Antibody mutations against a bacterial reactive intermediate/imine deaminase

Target sequence: MEKTVIKTNKAPVPVARYSQGIKIGNMLYTQGTIALDPQTNKMVEGDIIVQTKRVFESLTAILDSAGMKPEDVIKANVYVSDLKDFQEFNKLYNAYFPADPPPVRTTVQAKLPLNALVEVEVVAWKA

Starting antibody Fv: VH: EVQLVESGGGLVQPGRSLKLSCLASGSGSSFDQMKWIRQAPGKGLEWVASILGSGSMTYYADTVKGRFTISRDNARNTLYLQMTSLRSEDTALYYCAAELYSSKSSEKEFWGPGTVVTVSS VL: EIVLTQSPTTMAASPGEKVTLNCLASSSIEYITWYQQKSGASPKLWIYGTSKLASGVPNRFSGSGSGTSYSLAISSMEAEDVATYYCLHDLFRYPHTFGAGTKLELK

The predicted pose of the binder on its target:
């Protein structure tokens, strides 16, 4: 069973030794994604709404490059820098994953790279 | 300062084709989403199409799906809307809008002044 | 597809009056966006994320709502607020849909 490296210029290119995504069989594992501009690799400035939107657009690009959609996501790991933003993040999260069943999920507070407000990684599966 | 200027509108007969352009100027090519929104005379706003990133993720309103194609040329900072099989109900002022990866505050969105498309026999 | 129904279609308010514009969604949504369009001008982003004011929007404006019912309010009407206001559903879901607009006039 071979690993396929998922690579797209529509999501931030890696700045260290990691892949944007790895597909094995029908499973996709994505990088942790923060709100970087994929053309400049600089942090998008803005509040939790602005940064979460950018994060999910980058994840969508990685999913699309693997032939998948947000509805194929089965697990989401969420990291927020300050839990005061959790409720607002959750509204965007629910809009991104409206289908049943929703992905399994973990959300924790953590200090993030580049003072990001949010970071998300996902696991997706498609038959 | 970012400016968007649409062009390519005009009077055409039903069934014909027209290609709209939107030139973005002012700063680099750090736009995330670009889109077309139209407004028929005396009517409200209607979303037409969106294109994300470097051009491969595109979305269309049901009313134009299959007839219109959105594309972008990032080297020229230009957004396009290729319209085919035009109908009288496509008559509108067509706006180009773009979301910038803002560096300073809440989300910013830029709009052009629009270009008029009239579809009439 | 989400259908947005704005009410009233037209509204007039005197300077200093409180104004409330309504937007009803055909099914539950998480966020609404508002645009202001003055006669002869392009629309401007006014409120995003239901309640966040866009850059340059006076703090007499506010947005609220949840589920299917959303509103834009002006605490004290001013002449410069004369415009048509549109609600939009555009967050992560396609197609994007505008309401038909509410025209706000000065009484």
């Amino acid at each position: 069973m071979e690993k396929t490296v998922i690579k797209t210029n529509k999501a931030p290119v890696p700045v260290a030794r990691y892949s944007q995504g790895i597909k094995i069989g029908n499973m996709l594992y994505t990088q942790g994604t923060i709100a970087l501009d994929p053309q400049t690799n600089k942090m998008v400035e803005g509040d939790i709404i602005v940064q979460t939107k950018r994060v999910f657009e980058s994840l969508t690009a990685i999913l699309d490059s693997a032939g998948m959609k947000p509805e194929d996501v089965i697990k989401a790991n969420v990291y927020v820098s300050d839990l005061k933003d959790f409720q607002e993040f959750n509204k965007l999260y629910n809009a991104y994953f409206p289908a049943d069943p929703p992905p399994v999920r973990t959300t924790v507070q953590a200090k993030l790279p580049l003072n990001a407000l949010v970071e998300v990684e996902v696991v997706a599966w498609k038959a | 300062e970012v400016q968007l200027v649409e062009s390519g509108g005009g009077l055409v007969q039903p069934g014909r084709s027209l290609k709209l352009s939107c030139l973005a100027s002012g700063s680099g090519s750090s736009f995330d989403q670009m889109k077309w929104i139209r407004q028929a005379p005396g009517k409200g706003l209607e979303w037409v199409a969106s294109i994300l990133g470097s051009g491969s993720m595109t979305y269309y309103a049901d009313t134009v799906k299959g007839r219109f194609t959105i594309s972008r040329d990032n080297a020229r900072n230009t957004l396009y809307l290729q319209m085919t099989s035009l109908r009288s109900e496509d008559t509108a002022l067509y706006y180009c809008a773009a979301e910038l990866y803002s560096s300073k505050s809440s989300e910013k969105e830029f709009w052009g002044p629009g270009t008029v498309v009239t579809v009439s026999s | 597809e989400i259908v947005l129904t704005q009410s009233p279609t037209t509204m007039a308010a005197s300077p200093g009056e409180k104004v409330t514009l309504n937007c009803l969604a055909s099914s539950s949504i998480e966020y609404i966006t508002w645009y202001q369009q003055k006669s002869g001008a392009s629309p401007k982003l006014w409120i995003y994320g239901t309640s966040k004011l866009a850059s340059g929007v006076p703090n007499r404006f506010s947005g609220s709502g949840s589920g299917t019912s959303y509103s834009l309010a002006i605490s004290s009407m001013e002449a410069e607020d004369v415009a048509t206001y549109y609600c939009l559903h555009d967050l992560f879901r396609y197609p994007h849909t505008f309401g038909a607009g509410t025209k706000l006039e000065l009484k």

The site on the deaminase comprised helical residues between Ile49 and Asp64 and between Glu88 and Tyr96, with loops contributing Lys10 and much of Asp37 to Asp47. Below, HC and LC mark the antibody's heavy and light chains, each numbered sequentially, and unmarked residues belong to the target. All structures and effects came from computer prediction, not measurement.

Initially, HC Asp32 formed a salt bridge with Arg54, and HC Glu99 and HC Glu107 both paired with Lys53. LC Phe92 lay against Lys53, Phe56, Leu92, Ala95 and Tyr96, a largely hydrophobic patch.

The first design combined HC S105Q with LC K52N and was predicted to be strongly deleterious. HC Ser105 had only grazed Glu45 and Gly46, whereas LC Lys52 had packed on Ile49 and formed a salt bridge with Asp47. Neutral asparagine cannot form that bridge, a possible cause, but no reliable complex emerged.

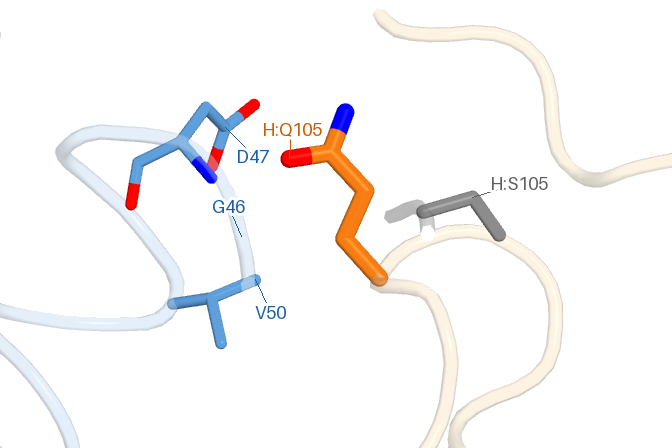
HC S105Q overlaid on the earlier pose near Gly46, Asp47 and Val50, with the old side chain gray, the new orange and target residues blue. Throughout, dashed lines are the polar contacts of just the one model drawn; only those that persist from model to model count as bonds in the text.

LC Y48D with LC F92W was also predicted to be strongly deleterious, leaving the pose uncertain. Framework residue LC Tyr48 had hydrogen-bonded to Asp47, which an aspartate might repel. Tryptophan may also have been too bulky for the patch under LC Phe92.

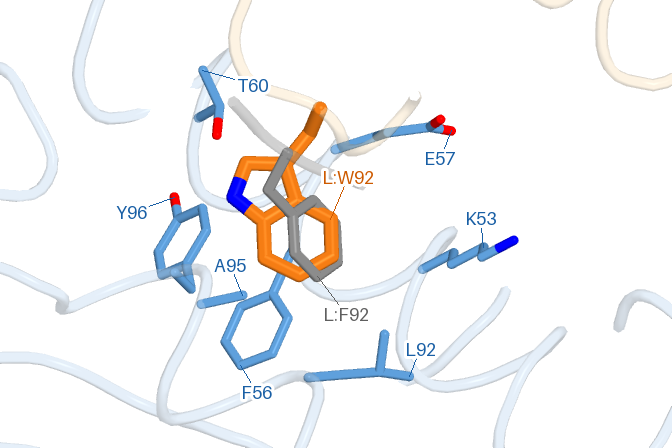
LC F92W with Lys53, Phe56, Leu92, Ala95 and Tyr96.

Pairing HC S102M with LC R93M had a strongly deleterious predicted effect, again without a dependable pose. The serine had only brushed Val44 and Glu45, and the arginine Ala95 and Pro98, so these contacts did not explain the result.

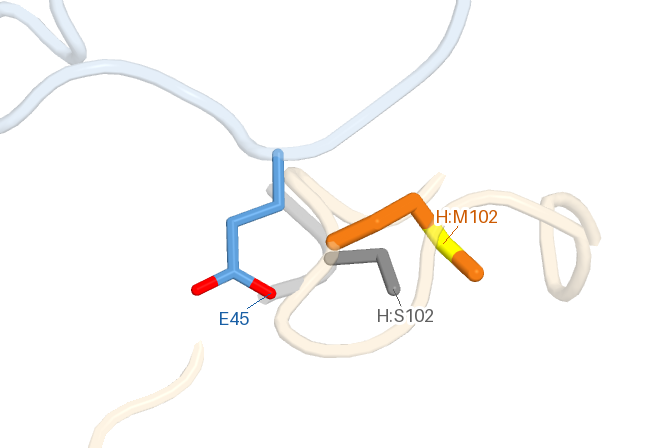
HC S102M beside Glu45.

HC G53Q with HC Y101W was predicted to be beneficial and became the best design so far. In CDR-H2, glutamine hydrogen-bonded to Arg54 where glycine had made no steady contact. In CDR-H3, tyrosine had hydrogen-bonded to Arg54 and packed on it, Asp37, Pro38 and Val44; tryptophan instead lay against Val50 and Lys53. HC Glu107 lost its salt bridge, and neither mutation could be credited alone.

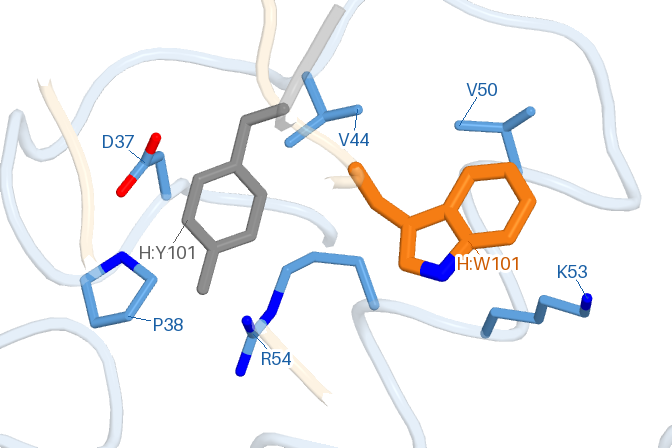
HC Y101W among Asp37, Pro38, Val44, Val50, Lys53 and Arg54.

On that background, HC S54Q with HC E107L was predicted to be strongly deleterious, yielding no trustworthy pose. HC Ser54 had packed on Lys10 and hydrogen-bonded to it through its own backbone, while HC Glu107 had no steady partner. The cause was unclear.

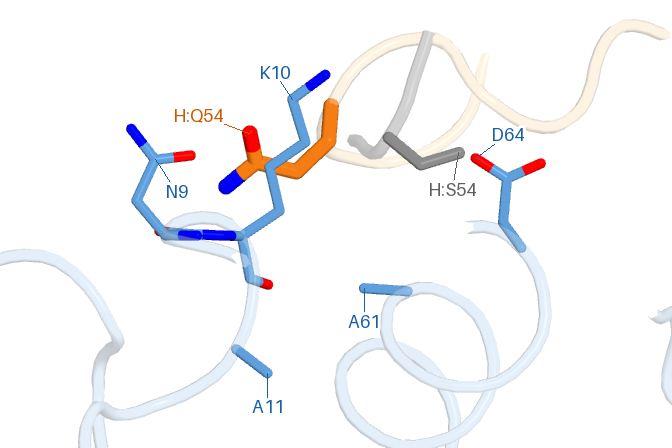
HC S54Q overlaid on the earlier pose near Lys10, Ala61 and Asp64.

Next came HC M57F with LC Y31M, a pair predicted to be beneficial and carried forward. The CDR-H2 methionine had by then touched only Thr60; phenylalanine covered Thr60, Ala61 and Asp64, plausibly because a flat ring suited this helix face. In CDR-L1, methionine kept tyrosine's packing on Lys91 and Leu92 but lost Ile49 and a hydrogen bond to the Glu88 backbone. Elsewhere, HC Ser56 switched its hydrogen bond from Asp64 to Lys10, LC Tyr48 regained Asp47, and HC Gln53 lost its bond to Arg54.

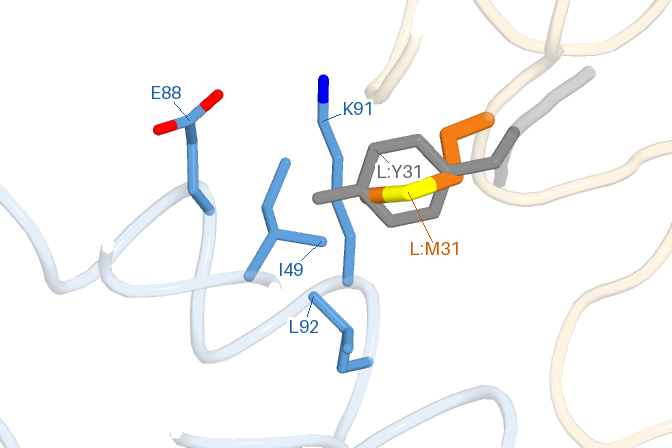
LC Y31M with Ile49, Glu88, Lys91 and Leu92.

Together, HC W101Y, HC S103G and LC F92L were predicted to be strongly deleterious. Tyrosine kept the Val44 and Arg54 packing seen for tryptophan in the best design so far, adding Asp37 and a hydrogen bond to Arg54. Glycine exchanged serine's packing on Glu45 for a backbone hydrogen bond. Leucine, however, lost Ala95 and Tyr96, suggesting that it covered too little of the hydrophobic patch.

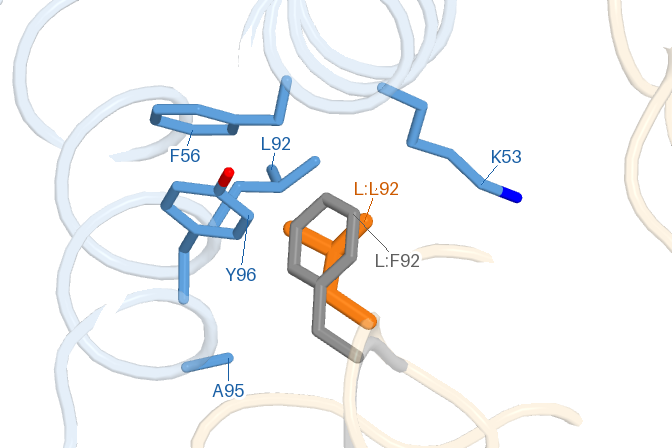
LC F92L with Lys53, Phe56, Leu92, Ala95 and Tyr96.

For HC K108R with LC F92N, the predicted effect was strongly deleterious, and the antibody adopted a different pose. HC Lys108 had packed on Val50, whereas arginine only skimmed Ile49. Asparagine touched Lys91 and Ala95 and hydrogen-bonded to the Lys91 backbone, abandoning the rest of the patch. A small polar amide was probably a poor replacement for the ring.

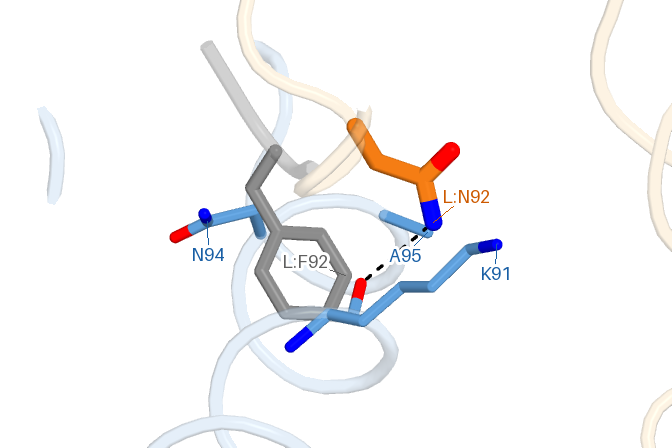
LC F92N near Lys91, Asn94 and Ala95, with the old antibody overlaid on the new pose.

HC S56F with HC E99Y was predicted to be strongly deleterious and could not be placed reliably. Serine had hydrogen-bonded to Lys10, and glutamate had formed a salt bridge with Lys53. Neither ring could reproduce its predecessor's bond, so either loss may have mattered.

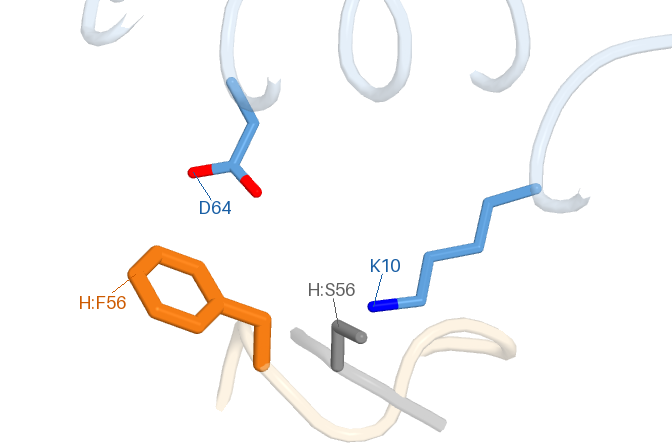
HC S56F between Lys10 and Asp64.

The combination of HC S54Q, HC W101I and HC E107L was predicted to be beneficial, making it the best design so far. Glutamine kept the packing on Lys10, isoleucine touched Asp37 instead of Val44 and Arg54, and leucine gave a previously idle position a nonpolar partner, Val50. HC Ser102, HC Ser103 and HC Ser105 gained hydrogen bonds to the backbone of Glu45 and Asp47. HC S54Q and HC E107L had fared poorly alongside tryptophan, so the smaller isoleucine perhaps let CDR-H3 settle, although HC Phe57 and LC Met31 had also arrived since.

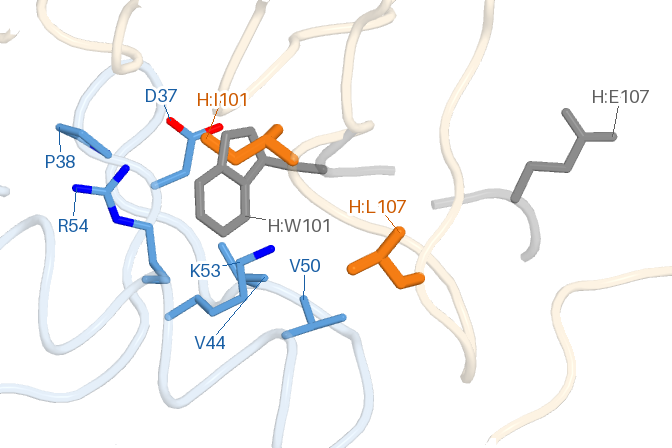
HC W101I and HC E107L among Asp37, Val44, Val50, Lys53 and Arg54.

Adding HC F31L, HC S103G and LC R93K was predicted to be deleterious. HC position 31 made no steady contact either way, and lysine lost arginine's faint touch on Ala95. HC Ser103 had paired backbone to backbone with Glu45 and Gly46; glycine merely brushed them, perhaps because it loosened the loop. HC Ser102 also lost its Glu45 bond, though HC Ser30 gained one to Asp37.

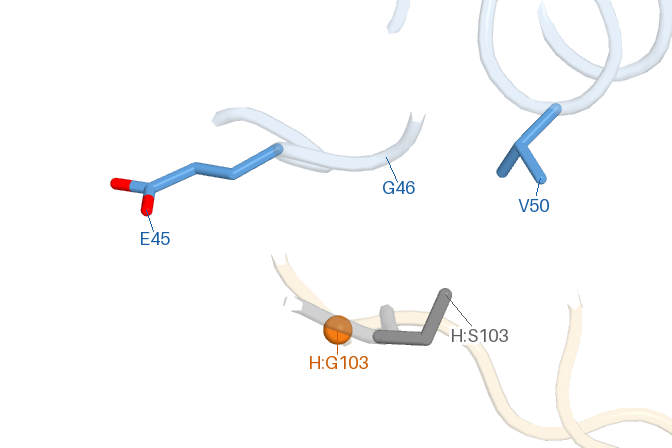
HC S103G near Glu45, Gly46 and Val50.

A deleterious effect was likewise predicted for HC Q33S with LC R93K. Neither new residue steadily touched the target, and only the arginine had grazed it before. HC Ser103 nevertheless lost its backbone bond to Glu45, hinting at an indirect effect.

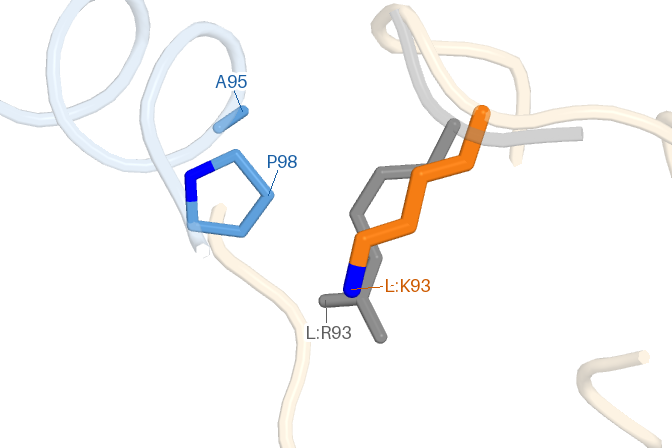
LC R93K near Ala95 and Pro98.

HC S29L, HC Q33S and HC S103G were jointly predicted to be deleterious. The first two positions had no steady contacts before or after. Glycine again lost the backbone pairing and HC Ser102 its bond, while HC Gln53 left Gln39. A hydrogen bond from HC Ser30 to Asp37 evidently did not compensate.

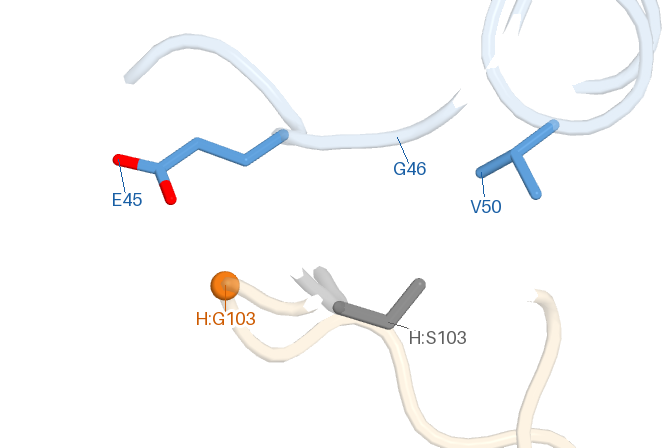
HC S103G beside Glu45, Gly46 and Val50.

With HC Q33S and HC F57S, the prediction was strongly deleterious. HC position 33 stayed out of contact, but serine at HC position 57 only grazed Asp64, uncovering Thr60 and Ala61. HC Ser102 and HC Ser103 lost their Glu45 bonds too. Other designs containing HC Q33S had suffered less, which implicated the missing ring.

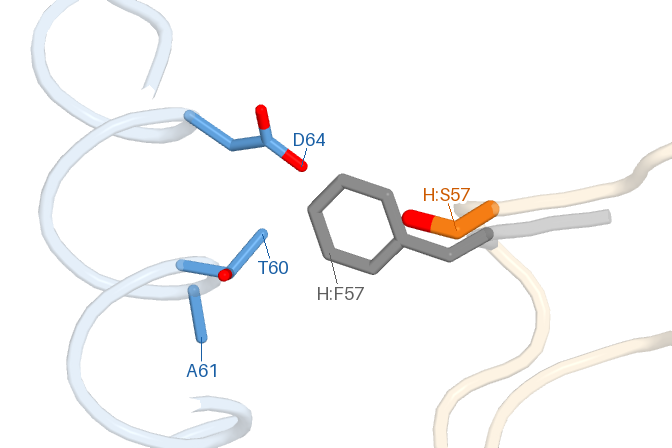
HC F57S facing Thr60, Ala61 and Asp64.

HC S103M with LC L91I was predicted to be strongly deleterious. Methionine lost the backbone pairing with Glu45 and Gly46, and HC Ser102 its bond. In CDR-L3, isoleucine kept leucine's contact with Leu92 but lost Ala95, possibly because it branches closer to the backbone.

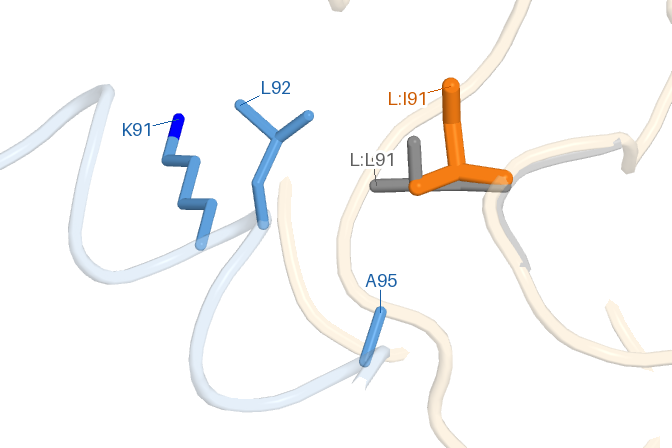
LC L91I with Lys91, Leu92 and Ala95.

The best design overall carried HC G53Q, HC S54Q, HC M57F, HC Y101I, HC E107L and LC Y31M. It was predicted to be far better than the start, with a confidently modelled interface.

Final antibody Fv: VH: EVQLVESGGGLVQPGRSLKLSCLASGSGSSFDQMKWIRQAPGKGLEWVASILQQGSFTYYADTVKGRFTISRDNARNTLYLQMTSLRSEDTALYYCAAELISSKSSLKEFWGPGTVVTVSS VL: EIVLTQSPTTMAASPGEKVTLNCLASSSIEMITWYQQKSGASPKLWIYGTSKLASGVPNRFSGSGSGTSYSLAISSMEAEDVATYYCLHDLFRYPHTFGAGTKLELK

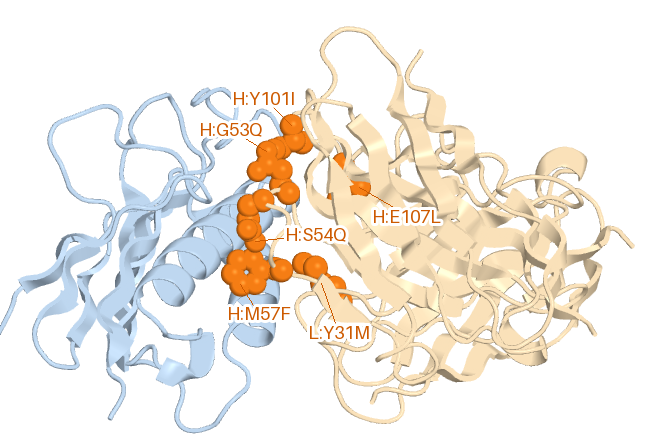
The final complex, target pale blue and antibody pale orange, with mutated side chains as orange spheres.

Although no mutation was tested alone, the predictions favored phenylalanine at LC position 92 and leucine at LC position 91 on the hydrophobic patch, a large nonpolar residue at HC position 57 over Thr60 and Ala61, and aliphatic residues at HC positions 101 and 107. Around these, they favored acidic HC Asp32 and HC Glu99 opposite Arg54 and Lys53, HC Gln53 and HC Ser56 bonding to Asp37 and Lys10, LC Tyr48 and LC Lys52 near acidic Asp47 and Glu88, and CDR-H3 serines along the backbone from Glu45 to Asp47. They disfavored designs that replaced LC Phe92, shrank HC Phe57, removed charge pairing at HC Glu99 or LC Lys52, or disturbed those serines.